Designing a nanobody against the endodeoxyribonuclease RusA

The target, crossover junction endodeoxyribonuclease RusA from Pseudoalteromonas: MINLTLPYPPTVNHYWKSTVKRVAGNKGRVITRVSDEGKAFAEQVFWLVREQKAHKKLKADLKLVIHIYVPDRRRRDIDNLSKSLFDAMQKAGVYEDDTQIKDYRMIHSGIVKGGKVTLSIEEI

The starting nanobody (VHH), 125 residues long: EVQLVESGGGLVEAGGSLRLSCVASGLTVYNHPMAWFRQVPGQEREFVSHIAGKIDITYYADSVKGRFTISRDNAKNAMYLQMNELKPDDTAVYYCAAPGVKDGEYILDVDDVFWGQGTQVTVSS

The two are predicted to dock like this:
């Protein structure tokens, strides 16, 4: 079992951005990539995973329990945080591929200034 | 070959200030995410601060937030840590660090982190 404490993730719409790429003639194609904000979060996760000794490159199927501590009392969707969080942890080397995650729970767990998440990661 | 060289450590009285520098060669500080860690002998390395590649998005450990400021100078290819309101608990060896990258992106399967040799900061009470 791995335990991690990470910063509050950007929402999926802030983690990814779409740009138009010219491909031929007057045609454009929408390309989706990690935004600058998303890269900064992934870089932070990279460092914190190593500080917490969690860069294990797990290969098994995984079960996650995720406690979300929101940064303030504003209304917030917590279900739009998972894609950003899972992508950043994959990039940081916690596991090889986020398709290994077969079961996860996201639990609203209170308010902490600046926000945070805590995770337990268990191999099935 | 990537090399990171810290400087600016020293002895300072509590409440004082120091500015640490990390000069890089073999990478471009502007495009590379970088971090400061610190270590007390017999303890594990502790995260202090990081700065994102390309843009000035920063993050700080709670213990230093509001007192420390990370920055960079692209002309000197250097990263800095301005440390204000220093406390005896800030006494440590400070390391700058940079992750390995390939083709301009950090690589999930390449675990190499380049570390400097460290600079000692001692805060007297």
């Amino acid at each position: 079992m791995i335990n991690l404490t990470l910063p509050y993730p950007p929402t999926v719409n802030h983690y990814w951005k779409s740009t138009v790429k010219r491909v031929a003639g007057n045609k454009g194609r929408v390309i989706t990539r990690v935004s600058d904000e998303g890269k900064a979060f992934a870089e932070q996760v990279f460092w914190l995973v190593r500080e917490q000794k969690a860069h294990k490159k797990l290969k098994a199927d995984l079960k996650l329990v995720i406690h979300i501590y929101v940064p303030d009392r504003r209304r917030r969707d917590i279900d739009n945080l998972s894609k950003s969080l899972f992508d950043a942890m994959q990039k940081a080397g916690v596991y090889e591929d986020d398709t290994q995650i077969k079961d996860y729970r996201m639990i609203h767990s209170g308010i902490v200034k600046g926000g945070k998440v805590t995770l337990s990661i268990e191999e099935i | 070959e990537v090399q990171l060289v810290e400087s600016g450590g020293g002895l300072v009285e509590a409440g004082g200030s120091l500015r640490l520098s990390c000069v890089a060669s073999g990478l471009t500080v502007y495009n590379h995410p970088m971090a400061w860690f610190r270590q007390v002998p017999g303890q594990e390395r502790e995260f202090v601060s990081h700065i994102a590649g390309k843009i000035d998005i920063t993050y700080y450990a709670d213990s230093v937030k509001g007192r420390f400021t990370i920055s960079r100078d692209n002309a000197k290819n250097a990263m800095y840590l301005q440390m204000n309101e220093l406390k005896p608990d800030d006494t440590a060896v400070y390391y700058c660090a940079a992750p390995g990258v390939k083709d301009g992106e950090y690589i999930l399967d390449v675990d190499d982190v380049f570390w400097g040799q460290g600079t000692q900061v001692t805060v007297s009470s």

The site is a helical stretch of the target from D36 to E51, together with the following loop (K53, H55, K57) and a patch around K91. It mixes aromatic side chains, such as F46 and W47, with charged and polar ones. Residues are numbered sequentially along each chain, without an antibody numbering scheme. All structures and outcomes here come from computation, and none from measurement. Each round makes one or more replacements in the template, the best design so far, and is judged against it.

Round 1. What happens with Y to S at position 59 in CDR2, along with A to F at position 97 and D to E at position 111 in CDR3? Prediction: Together they are predicted to diminish binding. In the template, the binder's Y59 rests against the target's Q44, A97 lies against W47, and D111 forms a salt bridge with K57. The variant cannot be placed reliably, so its contacts are unknown. Serine may leave a gap and phenylalanine may crowd W47, but no single replacement can be blamed.

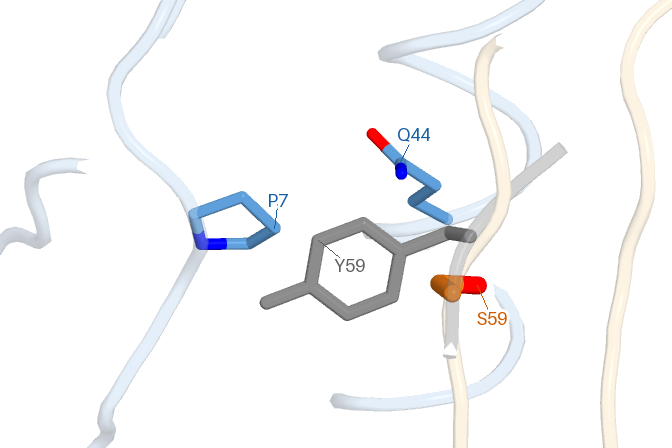
Y to S at position 59 near the target's P7 and Q44, with the old side chain in gray, the new one in orange and target residues in blue. Dashes in these pictures mark polar contacts in a single prediction; the text goes by what most predictions agree on, which may be fewer bonds.

Round 2. What does P to Y at position 33 in CDR1 do on its own? Prediction: It is predicted to diminish binding. The binder's P33 sits against the target's E43, and the tyrosine variant has no dependable pose. A large aromatic side chain replaces a compact ring that restrains the backbone, but the contacts do not show why that is unfavorable in this template.

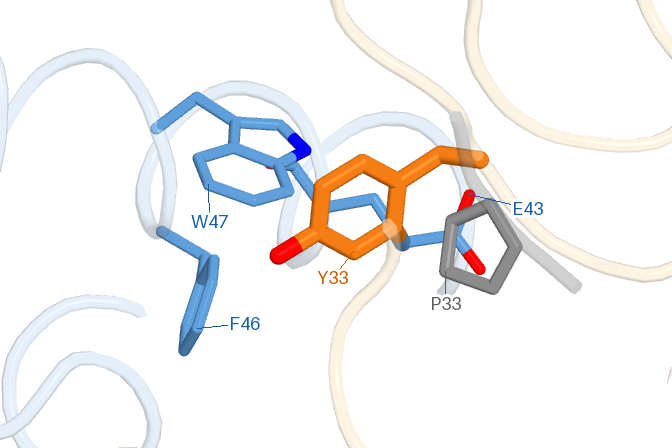
P to Y at position 33, with the target's E43, F46 and W47.

Round 3. How does the design fare with A to T at position 35 in CDR1, A to W at position 52 in CDR2 and V to A at position 110 in CDR3? Prediction: The combination is expected to diminish binding. The binder's A35 and A52 lie against the target's W47 and A40 respectively, while V110 only grazes R50. The variant's placement is uncertain. Enlarging two small residues that already meet the target could push the surfaces apart, though trimming V110 may also contribute.

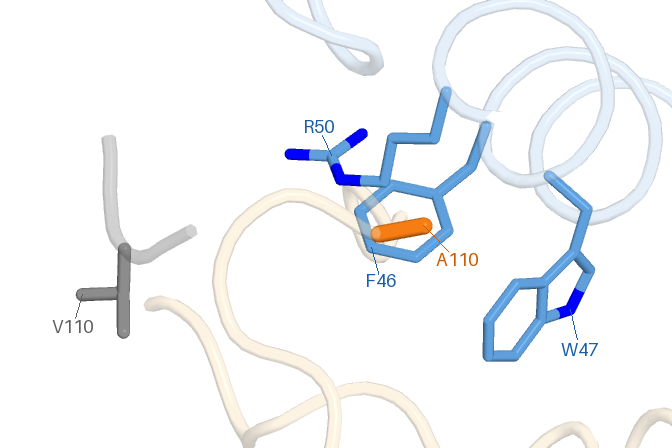
V to A at position 110, laid onto the template's pose, with the target's F46, W47 and R50.

Round 4. What follows from A to Y at position 35 alone? Prediction: This replacement is predicted to diminish binding. The methyl group of the binder's A35 meets the indole ring of the target's W47, and no reliable pose emerges with tyrosine. The likely reading is that a small side chain here leaves room for W47, and a second ring competes for that space.

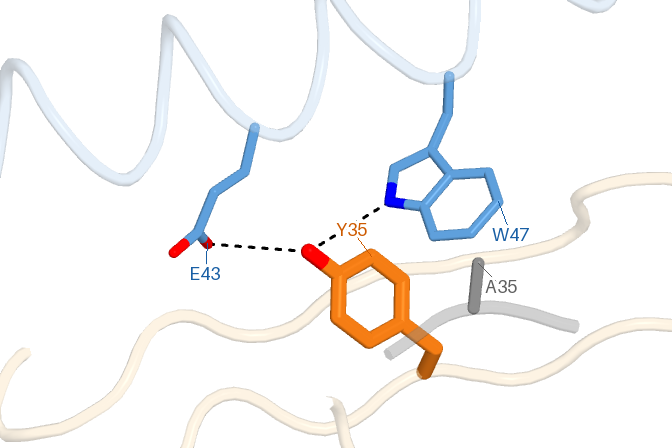
A to Y at position 35, with the target's E43 and W47.

Round 5. What is the effect of D to E at position 111 by itself? Prediction: Predicted binding stays about the same. Glutamate keeps the negative charge with which the binder's D111 pairs with the target's K57, and adds one methylene of reach. The pose is too uncertain to say whether the salt bridge survives. The loss in round 1 therefore probably involves the other replacements.

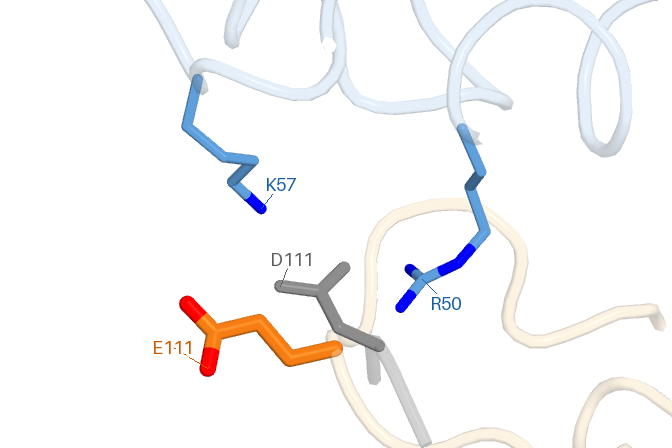
D to E at position 111, with the target's R50 and K57.

Round 6. What about L to V at position 108 in CDR3? Prediction: Binding is expected to be essentially unchanged, and the template stays. The binder's L108 leans on the target's K91, whose long side chain offers some nonpolar surface. Valine is shorter but still hydrophobic, which may be enough, although there is no trustworthy pose to confirm it.

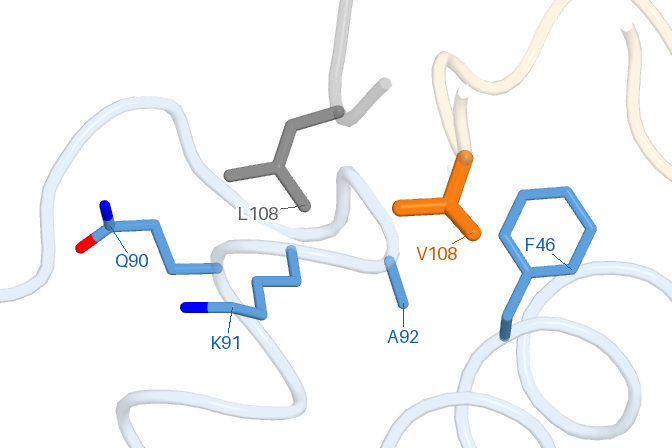
L to V at position 108, laid onto the template's pose, with the target's F46, Q90, K91 and A92.

Round 7. How does D to W at position 111 compare with the template? Prediction: It makes little difference to modelled binding and is not kept. The salt bridge to the target's K57 disappears, and the tryptophan settles against the target's H55. The binder's V113 also picks up a contact with R50. New packing may offset the lost charge pair, which suggests that this salt bridge is dispensable in the starting design.

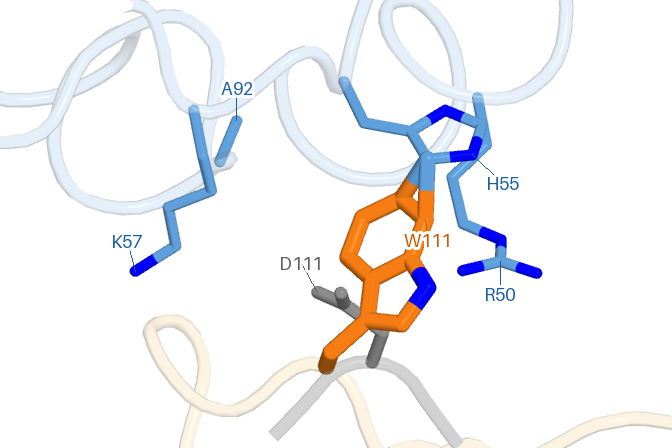
D to W at position 111, with the target's R50, H55, K57 and A92.

Round 8. What comes of A to G at position 52? Prediction: It is predicted to boost binding greatly, and the variant becomes the template. The binder's A52 rests on the target's A40, whereas glycine merely brushes E43. The gains are in neighboring CDR2 residues: K54 now meets the target's D36, I55 meets A40 and I57 meets Q44, although the framework's F47 loses touch with the target's W47. Removing the methyl group may let this version of the loop settle differently along the helix.

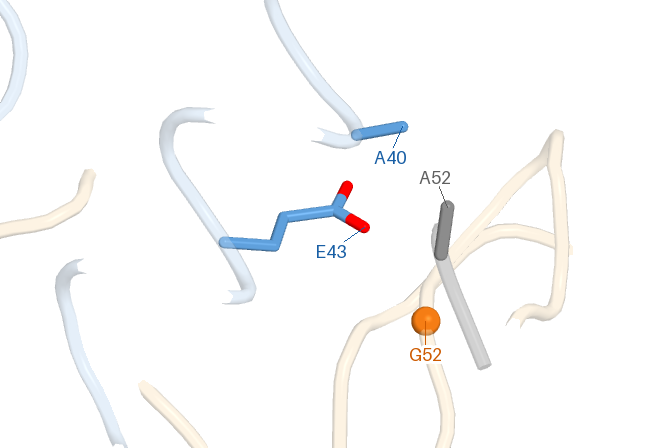
A to G at position 52, with the target's A40 and E43.

Round 9. What results from A to I at position 35, plus E to M at position 105 and D to F at position 109 in CDR3? Prediction: The set is predicted to diminish binding sharply. In the template, the binder's A35 contacts the target's W47, E105 lightly touches K39, and D109 skims F46 and K91. The variant has no reliable pose. Isoleucine may crowd W47, and removing acidic groups near target lysines may cost electrostatic attraction, but these effects cannot be separated.

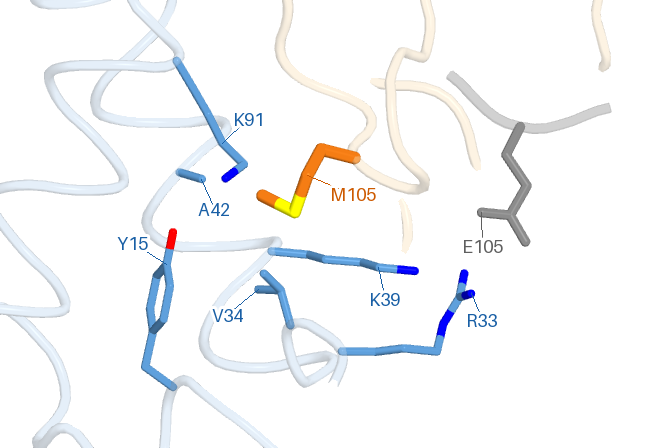
E to M at position 105, laid onto the template's pose, with target residues including K39, A42 and K91.

Round 10. What does V to I at position 113 in CDR3 do? Prediction: Isoleucine is predicted to boost binding and is carried forward. The binder's V113 lies against the target's F46, and I113 keeps that contact while also reaching R50. The extra carbon plausibly fills space beside the aliphatic part of the arginine while preserving valine's branched, hydrophobic character.

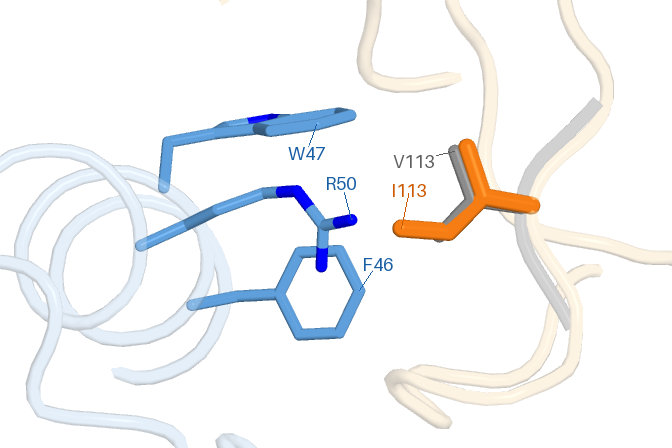
V to I at position 113, with the target's F46, W47 and R50.

Round 11. What happens when P to Y at position 33 is combined with G to A at position 52 and G to R at position 53 in CDR2? Prediction: The three are expected to boost binding, and all enter the template. Where proline meets only the target's E43, Y33 spreads across E43, F46 and W47 and makes a hydrogen bond to W47 involving backbone atoms. A52 regains the target's A40, and R53 keeps glycine's backbone hydrogen bond to E43. In the framework, F47 gains the target's Q44 and W47, and F37 trades R50 for E51. The binder's K54 loses its packing and salt bridge with D36. Tyrosine's broad contact looks useful, but no replacement can take sole credit. Because it fares poorly in round 2, its value seems to depend on R53, I113 or both.

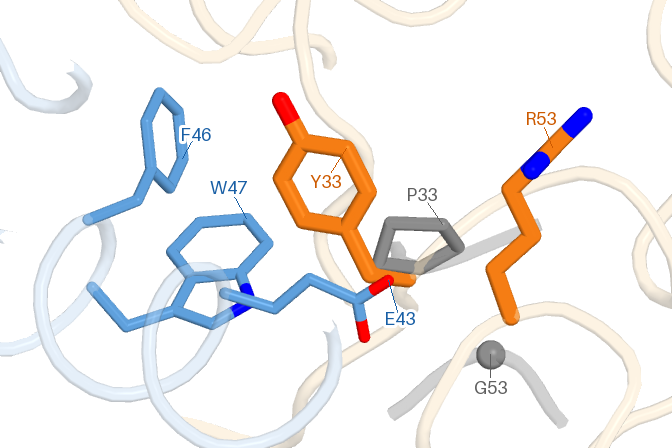
P to Y at position 33 and G to R at position 53, with the target's E43, F46 and W47.

Round 12. How does the design respond to V to E at position 110? Prediction: A large drop is expected, with glutamate predicted to diminish binding. By now the binder's V110 nestles against the target's F46 and has a backbone hydrogen bond to R50. The variant's pose is unreliable. Although the arginine might seem to invite an acid, a charged group is probably a poor substitute for valine against the phenylalanine ring.

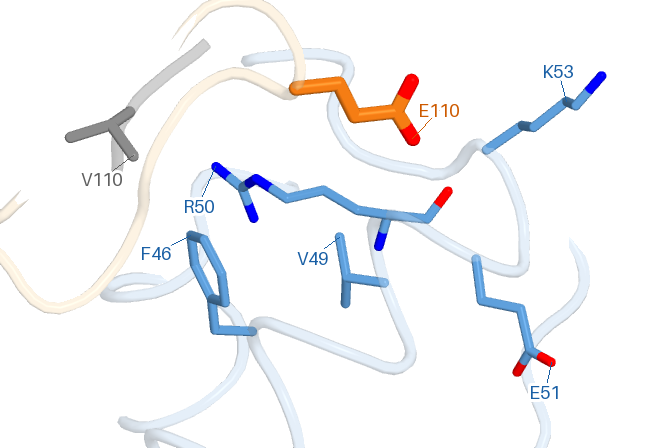
V to E at position 110, laid onto the template's pose, with the target's F46, V49, R50, E51 and K53.

Round 13. What is the outcome of Y to W at position 33? Prediction: Tryptophan is predicted to diminish binding severely. The binder's Y33 fits against the target's E43, F46 and W47, and no dependable pose is found for W33. Its wider double ring may not fit the same space, and it lacks tyrosine's hydroxyl. Being aromatic is apparently not enough.

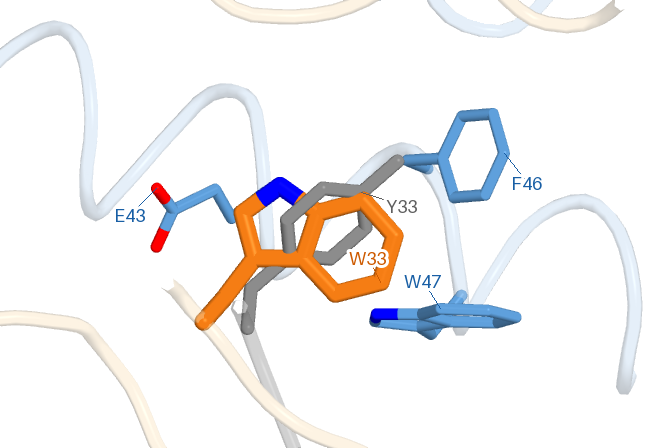
Y to W at position 33, with the target's E43, F46 and W47.

Round 14. What follows from D to Q at position 109? Prediction: This replacement is predicted to diminish binding by a wide margin. The binder's D109 hydrogen bonds to the target's H55, sits against G93 and pairs backbone to backbone with K91. Glutamine keeps the backbone bond and leans on K91, but loses H55 and G93. Farther away, the binder's Y59 loses its hydrogen bond to the backbone of the target's F41. A short, charged side chain seems to anchor CDR3 in a way that a longer, neutral one cannot.

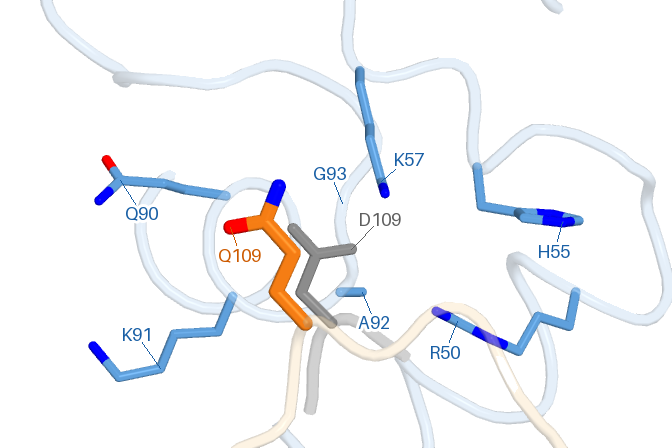
D to Q at position 109, with target residues including H55, K91 and G93.

Round 15. What does Y to V at position 59 do? Prediction: Valine is expected to diminish binding greatly. In this template, the binder's Y59 touches the target's P7, A40 and Q44 and hydrogen bonds to the backbone of F41. The variant cannot be positioned with confidence. Valine has neither the ring's reach nor its hydroxyl, so it probably gives up both packing and polar anchoring.

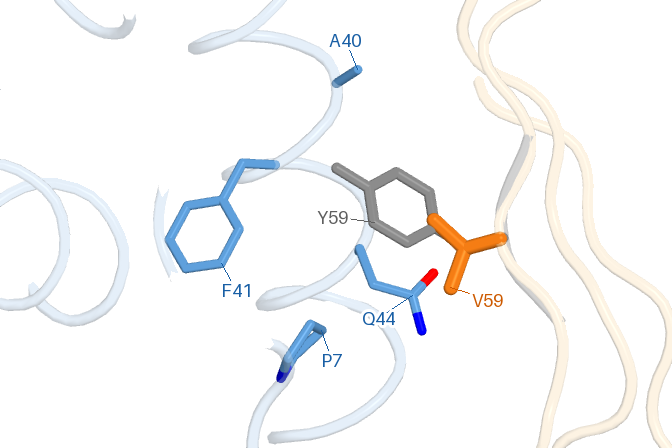
Y to V at position 59, laid onto the template's pose, with the target's P7, A40, F41 and Q44.

Round 16. What results from I to T at position 55 in CDR2, with Y to D at position 106 and D to E at position 111 in CDR3? Prediction: Together they are predicted to diminish binding. T55 still meets the target's D36, as isoleucine does. The binder's Y106 lies against K39 and E43 and hydrogen bonds to E43, while D106 holds no lasting contact. E111 gives up the K57 salt bridge and only brushes R50 and H55. The binder's R53 gains packing and a salt bridge with E43, but Y33 loses its hydrogen bond to W47 and L108 loses E43. Exchanging a ring for an acid near the acidic E43 is a plausible cause, though it is not tested alone.

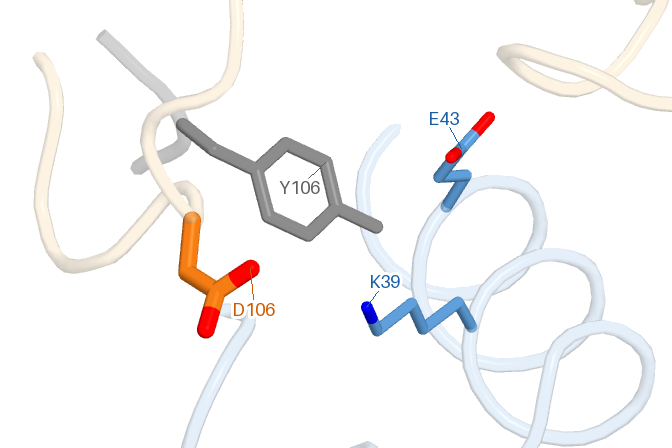
Y to D at position 106, with the target's K39 and E43.

The best design overall is the template from round 11: EVQLVESGGGLVEAGGSLRLSCVASGLTVYNHYMAWFRQVPGQEREFVSHIARKIDITYYADSVKGRFTISRDNAKNAMYLQMNELKPDDTAVYYCAAPGVKDGEYILDVDDIFWGQGTQVTVSS

It differs from the start by P to Y at position 33, G to R at position 53 and V to I at position 113, with position 52 back at alanine. Its modelled interface is confident, and it is predicted to bind far better than the starting nanobody.

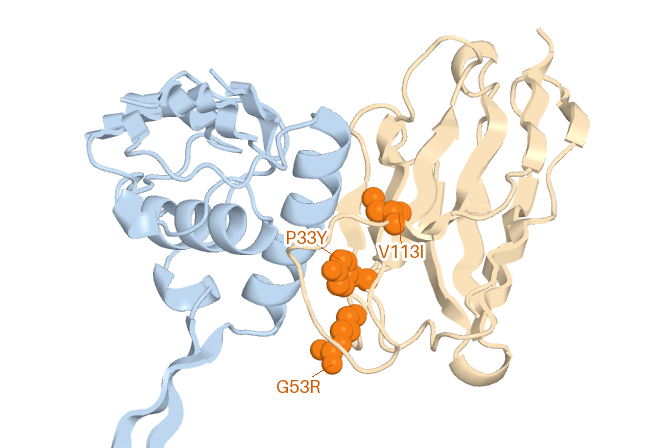
The final complex, with the target in pale blue, the binder in pale orange and the side chains that differ from the start as orange spheres.

The predictions favor a binder that closely surrounds the target's F46 and W47. Small residues at binder positions 35 and 97 sit against W47, framed by F37 and F47, while valine at 110 covers F46 and isoleucine at 113 reaches W47 and R50. Tyrosine at 33 is favored in the company of R53 and I113, and position 52 does well with glycine or alanine, depending on its neighbors. Around this core, the predictions favor side chains that make well-placed hydrogen bonds: tyrosine at 59 to the F41 backbone, aspartate at 109 to H55 and, less certainly, tyrosine at 106 to E43. Positions 108 and 111 appear more tolerant, at least in the starting design. The changes to avoid, by these predictions, are bulk at 35, tryptophan at 33, an acid at 110, a longer neutral residue at 109 and loss of the ring at 59.